Engineer: The target is bacterial thioredoxin: MTDTQQIITLNQDNFDSTISQGVTLVDFYADWCGPCRMLTPVLEEIVKVMAGKLRVGKVDIDANQKIAGTFSVTSVPTMILFKDGKEVNRLVGLRDLDGLKQFVSTVI

The starting antibody Fv is: VH: EVQLQQSGPELVKPGASVKISCKASGYEFTAYNMNWMKQSPEKSLEWIGEISAYKGKATDNQKFKAKATLTVDKSSSTAYMQLKSLTSEDSAVYYCARGSSTYWGQGTSVTVSS VL: DIVLTQSPASLAVSLGQRATISCRASESLLAMGYNLLQWYQQKPGQPPKVLIYAASTLASGVPARFSGSGSGTDFSLNIHPVEEDDIAMYFCQQLLKLPLTFGGGTKLEIK

Here is the predicted structure of the unmutated complex.
């Protein structure tokens, strides 16, 4: 898929390869998390406005406990910014589009 | 473009079951939960439940737990809702909607008549 | 369950005037600094379309004459100036707690 306007489902099979090159924003969520529902349209917008500069993925923490554990994710939503496979920053909780743009622009 | 294409209208007898499909395209199906809503002619919208396209796990509104069963087929990027033991009170338009209800299917009319 | 009460149920407004639709929640929708409320427009024969996220954020492609305000339990959708294209049903929805719930709807007409 060459469409950079898509949010990617991340799991054990594709997590490492997805974050390995460039800048990737990873949203850690759970289905029981009300605020996580509000973050989804914000992520949809950031994917569009940052197309070609940023990859966006989501991790279900209940289905991917090892990944969540590796990055010490203890609350949701948590967003982690990766550059070339390494965590460079994180946000806990909700942000609106402007807040998320500001967060991402620290790396791009 | 994101599209949710629902199956066509259903005219059924009381006591029957129907299975409504919602075929998704234009996005990664497993990245979003799929929601289902009921809209009867004189009533507001009611949330029936949601299903994780990734896990295949549904969370139902208790009101609809005995009426509706939600499933997904990842290989065809299709969500399903089965309605059982239909009565005239189940006559409505049913919608699927992606994620936080940012994209909606066109609706499926179900008419239960004797 | 969180009950959302919309008022009025029906509203007739002259072209160019202001329409205001109220949504009151049975408990606060504020979480993590944001109000978890959405507004939808449903034109005849169409599915609902999202207008407003988080009580006040316009969805992409929605005209600036739509705005949302309010916090906690009291929310408003404003349309100014009202245009003929705005004839529709309008719904609020809370996303804080399951089951997700909708307001009863408000029908907007041009008089």
């Amino acid at each position: 898929m060459t469409d950079t306007q898509q949010i990617i489902t991340l799991n054990q099979d594709n997590f490492d390869s997805t974050i390995s090159q460039g800048v990737t924003l990873v949203d850690f969520y759970a289905d029981w998390c009300g605020p996580c529902r509000m973050l989804t349209p914000v992520l949809e917008e950031i994917v569009k406005v940052m197309a070609g500069k940023l990859r966006v993925g989501k991790v279900d923490i209940d289905a991917n406990q090892k990944i969540a554990g590796t990055f010490s994710v203890t609350s949701v939503p948590t967003m982690i910014l990766f550059k070339d496979g390494k965590e460079v920053n994180r946000l806990v909780g909700l942000r609106d589009l402007d807040g998320l743009k500001q967060f991402v622009s620290t790396v791009i | 473009e994101v599209q949710l294409q629902q199956s066509g209208p259903e005219l059924v007898k009381p006591g029957a079951s129907v299975k409504i499909s919602c075929k998704a395209s234009g996005y990664e199906f497993t990245a979003y939960n799929m929601n289902w809503m009921k809209q009867s002619p004189e009533k507001s919208l009611e949330w029936i439940g949601e299903i994780s396209a990734y896990k295949g796990k549904a969370t139902d509104n208790q009101k609809f737990k005995a009426k509706a069963t939600l499933t997904v087929d990842k290989s065809s990027s299709t969500a399903y809702m089965q309605l059982k033991s239909l009565t005239s009170e189940d006559s409505a338009v049913y919608y699927c909607a992606r994620g936080s209800s940012t994209y909606w299917g066109q609706g499926t009319s179900v008419t239960v008549s004797s | 369950d969180i009950v959302l009460t919309q008022s009025p149920a029906s509203l007739a407004v002259s072209l160019g005037q202001r329409a205001t639709i109220s949504c009151r929640a049975s408990e606060s929708l504020l979480a993590m600094g944001y109000n978890l409320l959405q507004w939808y427009q449903q034109k005849p024969g169409q599915p609902p379309k999202v207008l407003i996220y988080a009580a006040s954020t316009l969805a992409s492609g929605v005209p600036a004459r739509f705005s949302g305000s309010g916090s906690g339990t009291d929310f408003s959708l404003n349309i100014h100036p009202v245009e003929e294209d705005d004839i529709a049903m309008y719904f609020c929805q809370q996303l804080l707690k399951l089951p997700l719930t909708f307001g009863g709807g408000t029908k907007l007409e041009i008089k």

Where do they meet?

Analyst: The heavy chain lies against target Ile7 to Thr9, acidic Asp31 and Asp60, and Glu44. The light chain covers target Pro35 to Pro41 and the loop from Gly93 to Asp96. Numbering runs sequentially along each chain. All structures and binding calls here are predicted, not measured.

Engineer: What is the net effect of light-chain Met32 to Gln and Tyr53 to Leu?

Analyst: A predicted gain, making this the parent sequence. Gln32 gives up methionine's packing on target Pro77 and Gly93, but its amide hydrogen-bonds to the Val76 and Leu94 backbone, which may anchor the loop. Leu53 keeps target Pro41 and loses Met38.

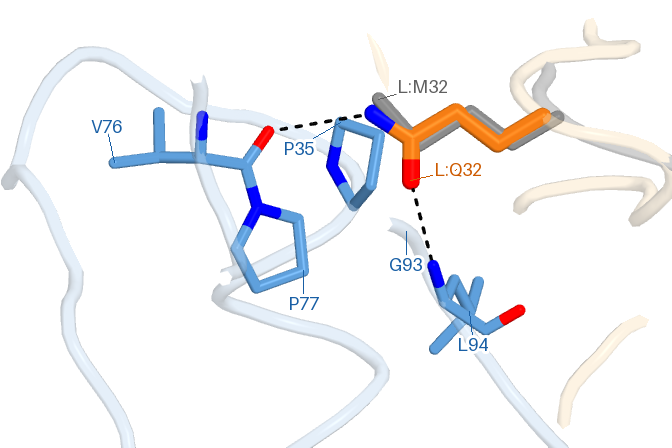
Light-chain Met32 to Gln near target Val76 and Leu94, with the old side chain gray, the new orange and target residues blue. Each close-up shows one of several predicted models, with close polar atoms joined by dashes; some don't hold up in repeat predictions, and the text doesn't count them.

Engineer: Do heavy-chain Lys55 to Arg with light-chain Tyr34 to Lys and Leu95 to Tyr push affinity up or down?

Analyst: Far down, by prediction, with no reliable placement on the target. In the parent, Lys55 pairs with target Asp31 and Asp60, Tyr34 lies along Leu94 to Asp96, and Leu95's backbone bonds to Arg37. Any of these could be disturbed.

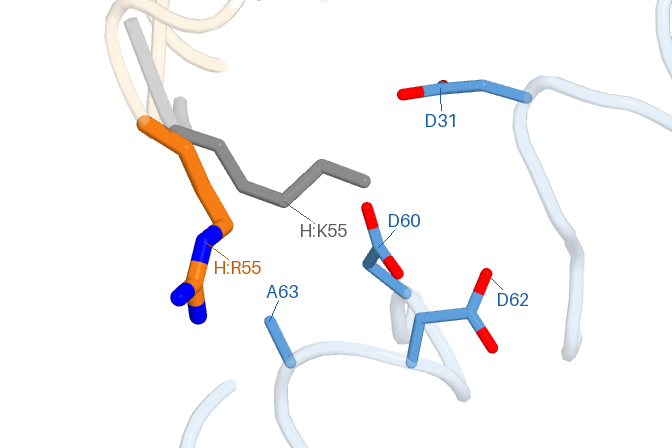
Heavy-chain Lys55 to Arg, laid onto the parent pose beside target Asp31 and Asp60.

Engineer: Heavy-chain Gly26 to Val with light-chain Leu36 to Arg would impair recognition. True?

Analyst: True, severely, in the prediction, and no dependable pose emerges. Gly26 has no stable contact, but Leu36 sits against target Gly34, Pro35 and Met38. That nonpolar patch plausibly resists a bulky charge.

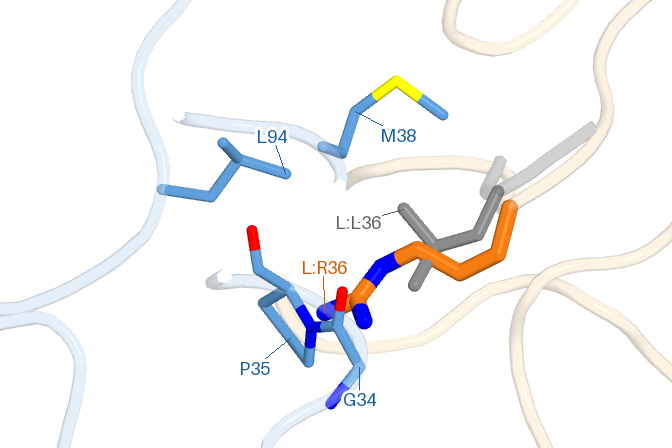
Light-chain Leu36 to Arg, overlaid on the parent pose near target Pro35 and Met38.

Engineer: What comes of heavy-chain Tyr54 to Gly and light-chain Leu36 to His?

Analyst: A large predicted loss. His36 keeps leucine's contacts, whereas Gly54 surrenders tyrosine's packing on target Thr9, Asp60 and Ala63 and its hydrogen bond to Asn64. Heavy-chain Glu28 also releases target Ile8 and Thr9, so the missing ring is my suspect.

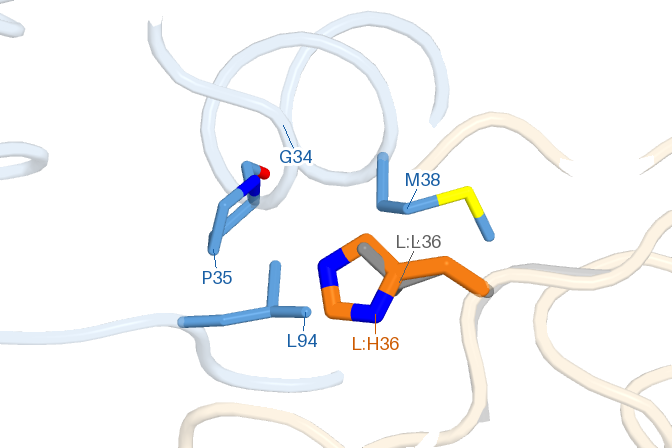
Light-chain Leu36 to His beside target Gly34, Pro35 and Met38.

Engineer: Up or down for heavy-chain Glu50 to Ser, Tyr54 to Lys and Arg98 to Lys?

Analyst: Predicted affinity drops steeply. Glu50 had little contact to lose, and Lys98 preserves the salt bridge to target Glu44. Lys54 retains only target Thr9, while heavy-chain Lys55 stops packing on Asp60 and Ala63. A flat ring may support this corner better than a flexible chain.

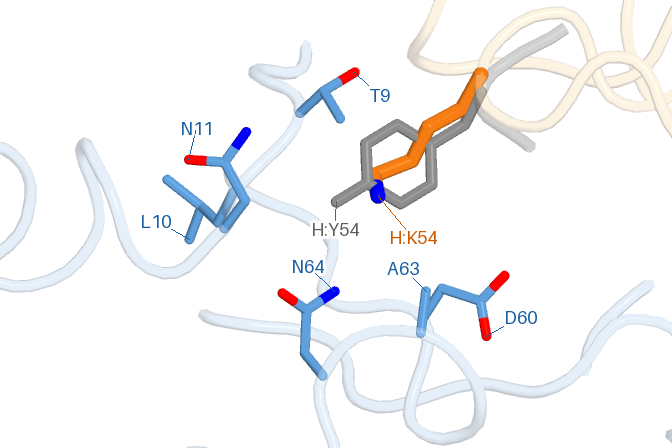
Heavy-chain Tyr54 to Lys near target Thr9, Asp60 and Ala63.

Engineer: Would light-chain Tyr34 to Arg and Lys97 to His impair recognition?

Analyst: Yes, greatly, as modelled. The binder shifts, and neither new residue holds a contact. Lys97 only grazed target Arg37, so losing Tyr34's packing and its hydrogen bond to the target's Asp96 backbone probably matters more.

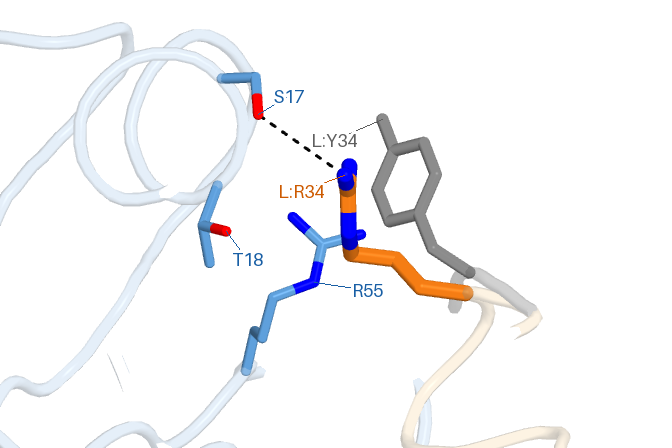
Light-chain Tyr34 to Arg, with the old binder laid onto the new pose, near target Ser17, Thr18 and Arg55.

Engineer: What is the net effect of heavy-chain Ser52 to Arg and light-chain Tyr34 to Phe?

Analyst: A large computed loss. Arg52 reaches target Tyr29 and pairs with Asp31, which serine merely brushed, but heavy-chain Glu28 leaves Ile8 and Thr9. Phe34 keeps the packing but lacks the hydroxyl that bonded to target Asp96. Either swap could be responsible.

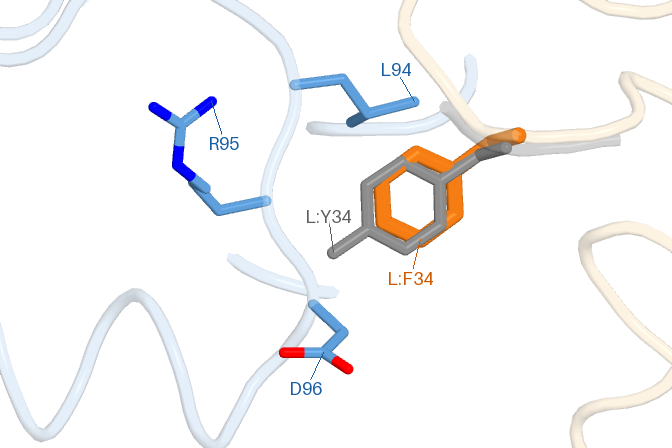
Light-chain Tyr34 to Phe against target Leu94, Arg95 and Asp96.

Engineer: Which way do heavy-chain Glu28 to Leu and light-chain Tyr34 to Leu move affinity?

Analyst: Sharply down, in the prediction, with no credible pose. Leucine cannot reproduce Glu28's hydrogen bonds to target Thr9 or Tyr34's to Asp96, though their separate costs are unknown.

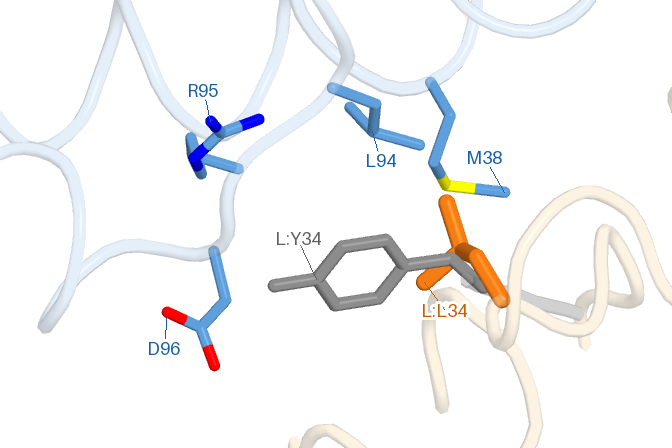
Light-chain Tyr34 to Leu, laid onto the parent pose by target Leu94 and Asp96.

Engineer: Heavy-chain Arg98 to Ser with light-chain Tyr34 to Gln and Leu98 to Thr would impair recognition. True?

Analyst: Not true; predicted recognition stays about steady, and the parent stands. Ser98 loses the salt bridge to target Glu44, Gln34 still packs on Leu94 and Asp96, and Thr98, like leucine, only skims Arg37. New contacts may compensate, including heavy-chain Glu50 with target Arg37 and Tyr103 with target Glu44. So neither Arg98 nor Tyr34 appears indispensable.

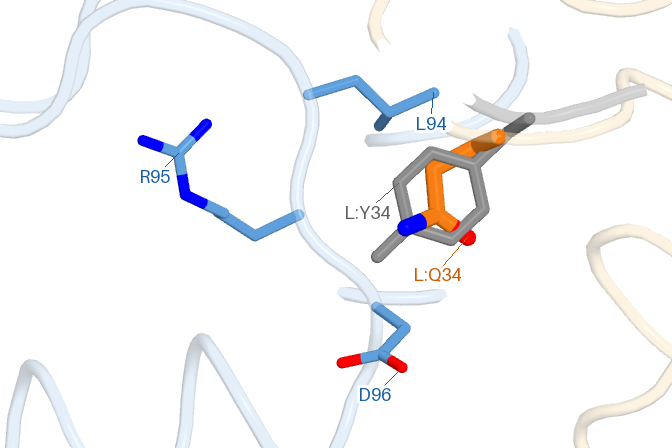
Light-chain Tyr34 to Gln beside target Leu94 and Asp96.

Engineer: What follows from heavy-chain Thr102 to Lys and light-chain Gln32 to Ile?

Analyst: A large predicted loss, with no settled pose. Isoleucine cannot make Gln32's bonds to the target backbone, and lysine puts a long, charged chain where Thr102 touched target Pro41. Both could contribute.

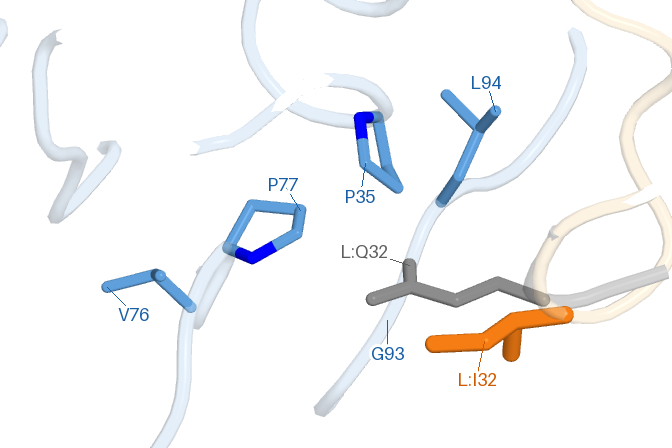
Light-chain Gln32 to Ile, overlaid on the parent pose near target Val76 and Leu94.

Engineer: Do light-chain Leu53 to Phe and Ala59 to Tyr raise or lower affinity?

Analyst: They raise predicted affinity, and both enter the parent sequence. Leu53 touched only target Pro41, while Phe53 spreads across Met38, Pro41, Val42 and Glu45. Tyr59 hydrogen-bonds to target Glu44 and rests on Glu45, where alanine made no lasting contact. Broader coverage of this helix likely helps.

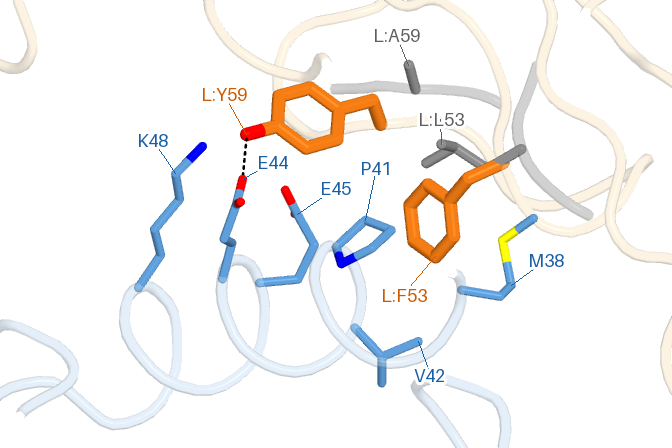
Light-chain Leu53 to Phe and Ala59 to Tyr along target Met38, Pro41, Glu44 and Glu45.

Engineer: Would heavy-chain Tyr54 to Arg and Arg98 to Pro weaken recognition?

Analyst: Yes, greatly, by prediction. Arg54 gains a salt bridge to target Asp60 but loses Asn11 and Ala63, and heavy-chain Lys55 again loses its packing. Pro98 abandons target Glu44 and may distort its own loop.

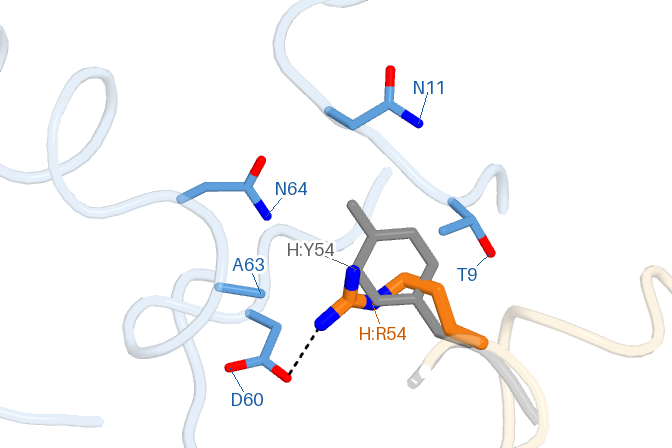
Heavy-chain Tyr54 to Arg near target Thr9, Asp60 and Ala63.

Engineer: What is the net effect of heavy-chain Tyr32 to Leu and Ser100 to Gly, with light-chain Gln32 to Ala?

Analyst: A large modelled loss. Leu32 keeps target Glu44 but not Ile7 or Thr40. Gly100 trades a hydrogen bond to target Arg37 for one to Glu44, and Ala32 loses all of glutamine's contacts. The smaller side chains probably leave gaps on both chains.

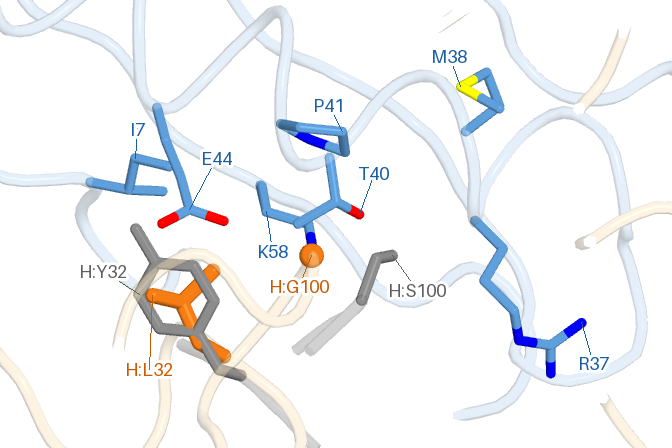
Heavy-chain Tyr32 to Leu and Ser100 to Gly near target Arg37, Thr40 and Glu44.

Engineer: Up or down for heavy-chain Ala31 to Ser and light-chain Gln32 to Met?

Analyst: Down, in the prediction. Ser31 adds hydrogen bonds to target Ile7 and Thr9. Met32 regains target Pro77 and Gly93 but forfeits the backbone bonds to Val76 and Leu94. This fits a preference for glutamine, without isolating it.

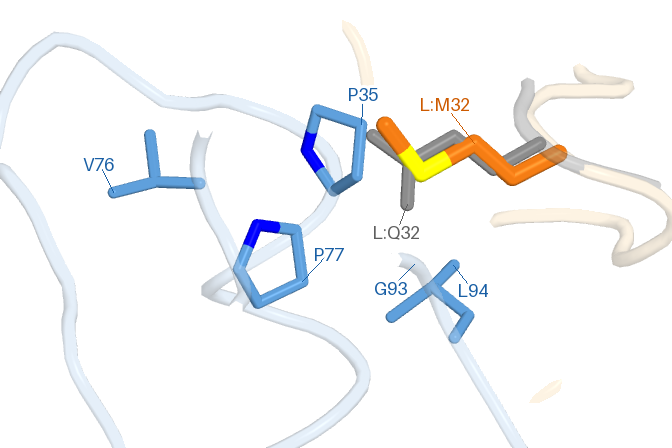
Light-chain Gln32 to Met among target Val76, Pro77, Gly93 and Leu94.

Engineer: Heavy-chain Glu28 to Val with light-chain Phe53 to Trp and Leu98 to Trp would impair recognition. True?

Analyst: Not true; predicted recognition improves, giving a new parent sequence. Val28 drops the hydrogen bonds to target Thr9 and packs on Gln6 and Ile8. Trp53 exchanges target Glu45 for Asp96, and its ring NH bonds to the Met38 backbone. Trp98 moves from target Arg37 onto Asp31 and Trp32. The larger rings plausibly fill more space, though the credit cannot be divided.

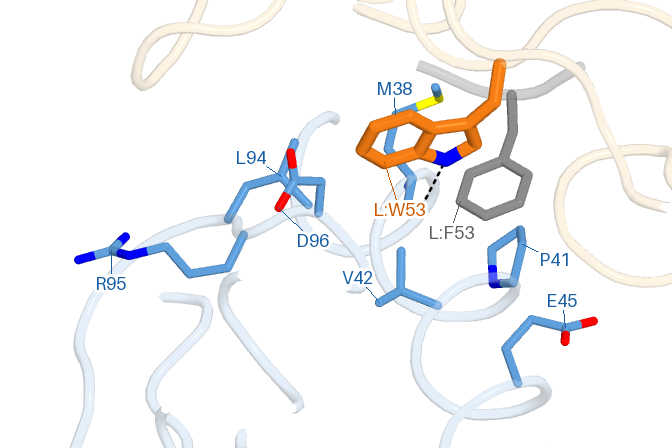
Light-chain Phe53 to Trp near target Met38, Pro41, Val42 and Asp96.

Engineer: What results from heavy-chain Tyr27 to Trp, Glu50 to Tyr and Ser52 to Asp?

Analyst: A predicted loss. Position 27 stays peripheral. Tyr50 replaces a repulsion from target Asp31 with a hydrogen bond, but Asp52 brings a new negative charge close to target Asp31 and Asp60, perhaps outweighing that. Heavy-chain contacts with target Ile7 to Thr9 also thin out.

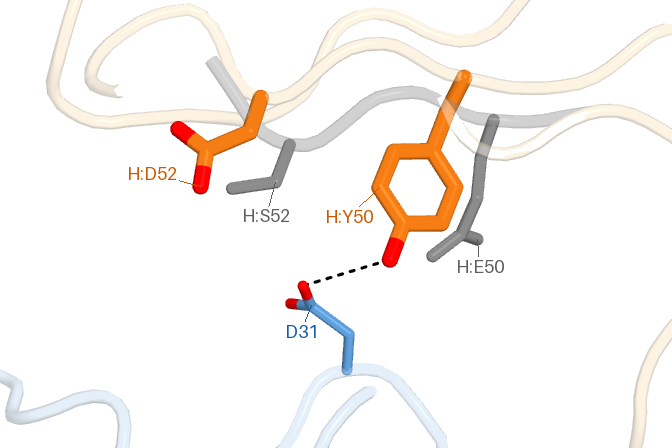
Heavy-chain Glu50 to Tyr and Ser52 to Asp beside target Asp31.

Engineer: Which direction for light-chain Gln32 to Tyr and Tyr34 to Glu?

Analyst: Far down, as computed. Tyr32 packs on target Pro35, Gly93 and Leu94 without glutamine's hydrogen bonds. Glu34 keeps only target Leu94 and is probably repelled by Asp96.

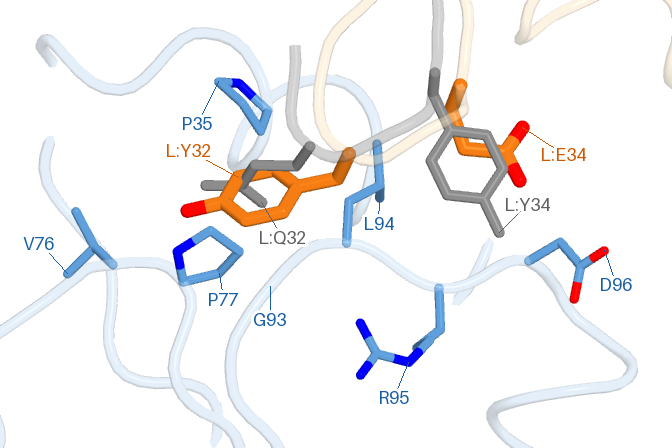
Light-chain Gln32 to Tyr and Tyr34 to Glu near target Pro35, Leu94 and Asp96.

Engineer: Which design is best overall?

Analyst: The parent from the round that introduced the light-chain tryptophans, predicted to bind far better than the start. It carries heavy-chain Val28 and light-chain Gln32, Trp53, Tyr59 and Trp98: VH: EVQLQQSGPELVKPGASVKISCKASGYVFTAYNMNWMKQSPEKSLEWIGEISAYKGKATDNQKFKAKATLTVDKSSSTAYMQLKSLTSEDSAVYYCARGSSTYWGQGTSVTVSS VL: DIVLTQSPASLAVSLGQRATISCRASESLLAQGYNLLQWYQQKPGQPPKVLIWAASTLYSGVPARFSGSGSGTDFSLNIHPVEEDDIAMYFCQQLLKWPLTFGGGTKLEIK

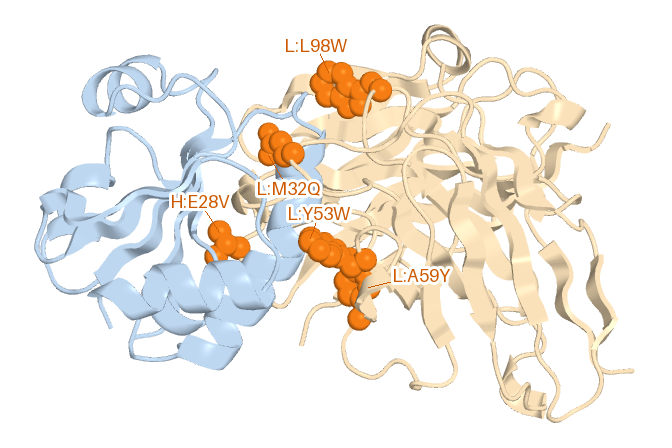
The final complex, with the target pale blue, the binder pale orange and side chains differing from the start as orange spheres.

Engineer: What does this target want from a binder?

Analyst: The predictions favor aromatic rings at light-chain 53 and 59 over the target's Met38 to Glu45 helix, and at light-chain 98 against target Trp32. They favor light-chain Gln32 bonding to exposed target backbone, nonpolar Leu36 on target Pro35 and Met38, and Tyr34, or possibly glutamine, along target Leu94 to Asp96.

On the heavy chain, they favor Tyr54 beside Lys55 at the target's acidic Asp31 and Asp60, with Val28 through Tyr32 covering target Gln6 to Thr9 and Glu44. They disfavor replacing heavy-chain Tyr54, charging light-chain 34 or 36, and adding acids near the target's aspartates. Because every round combines swaps, these single-position preferences remain inferences.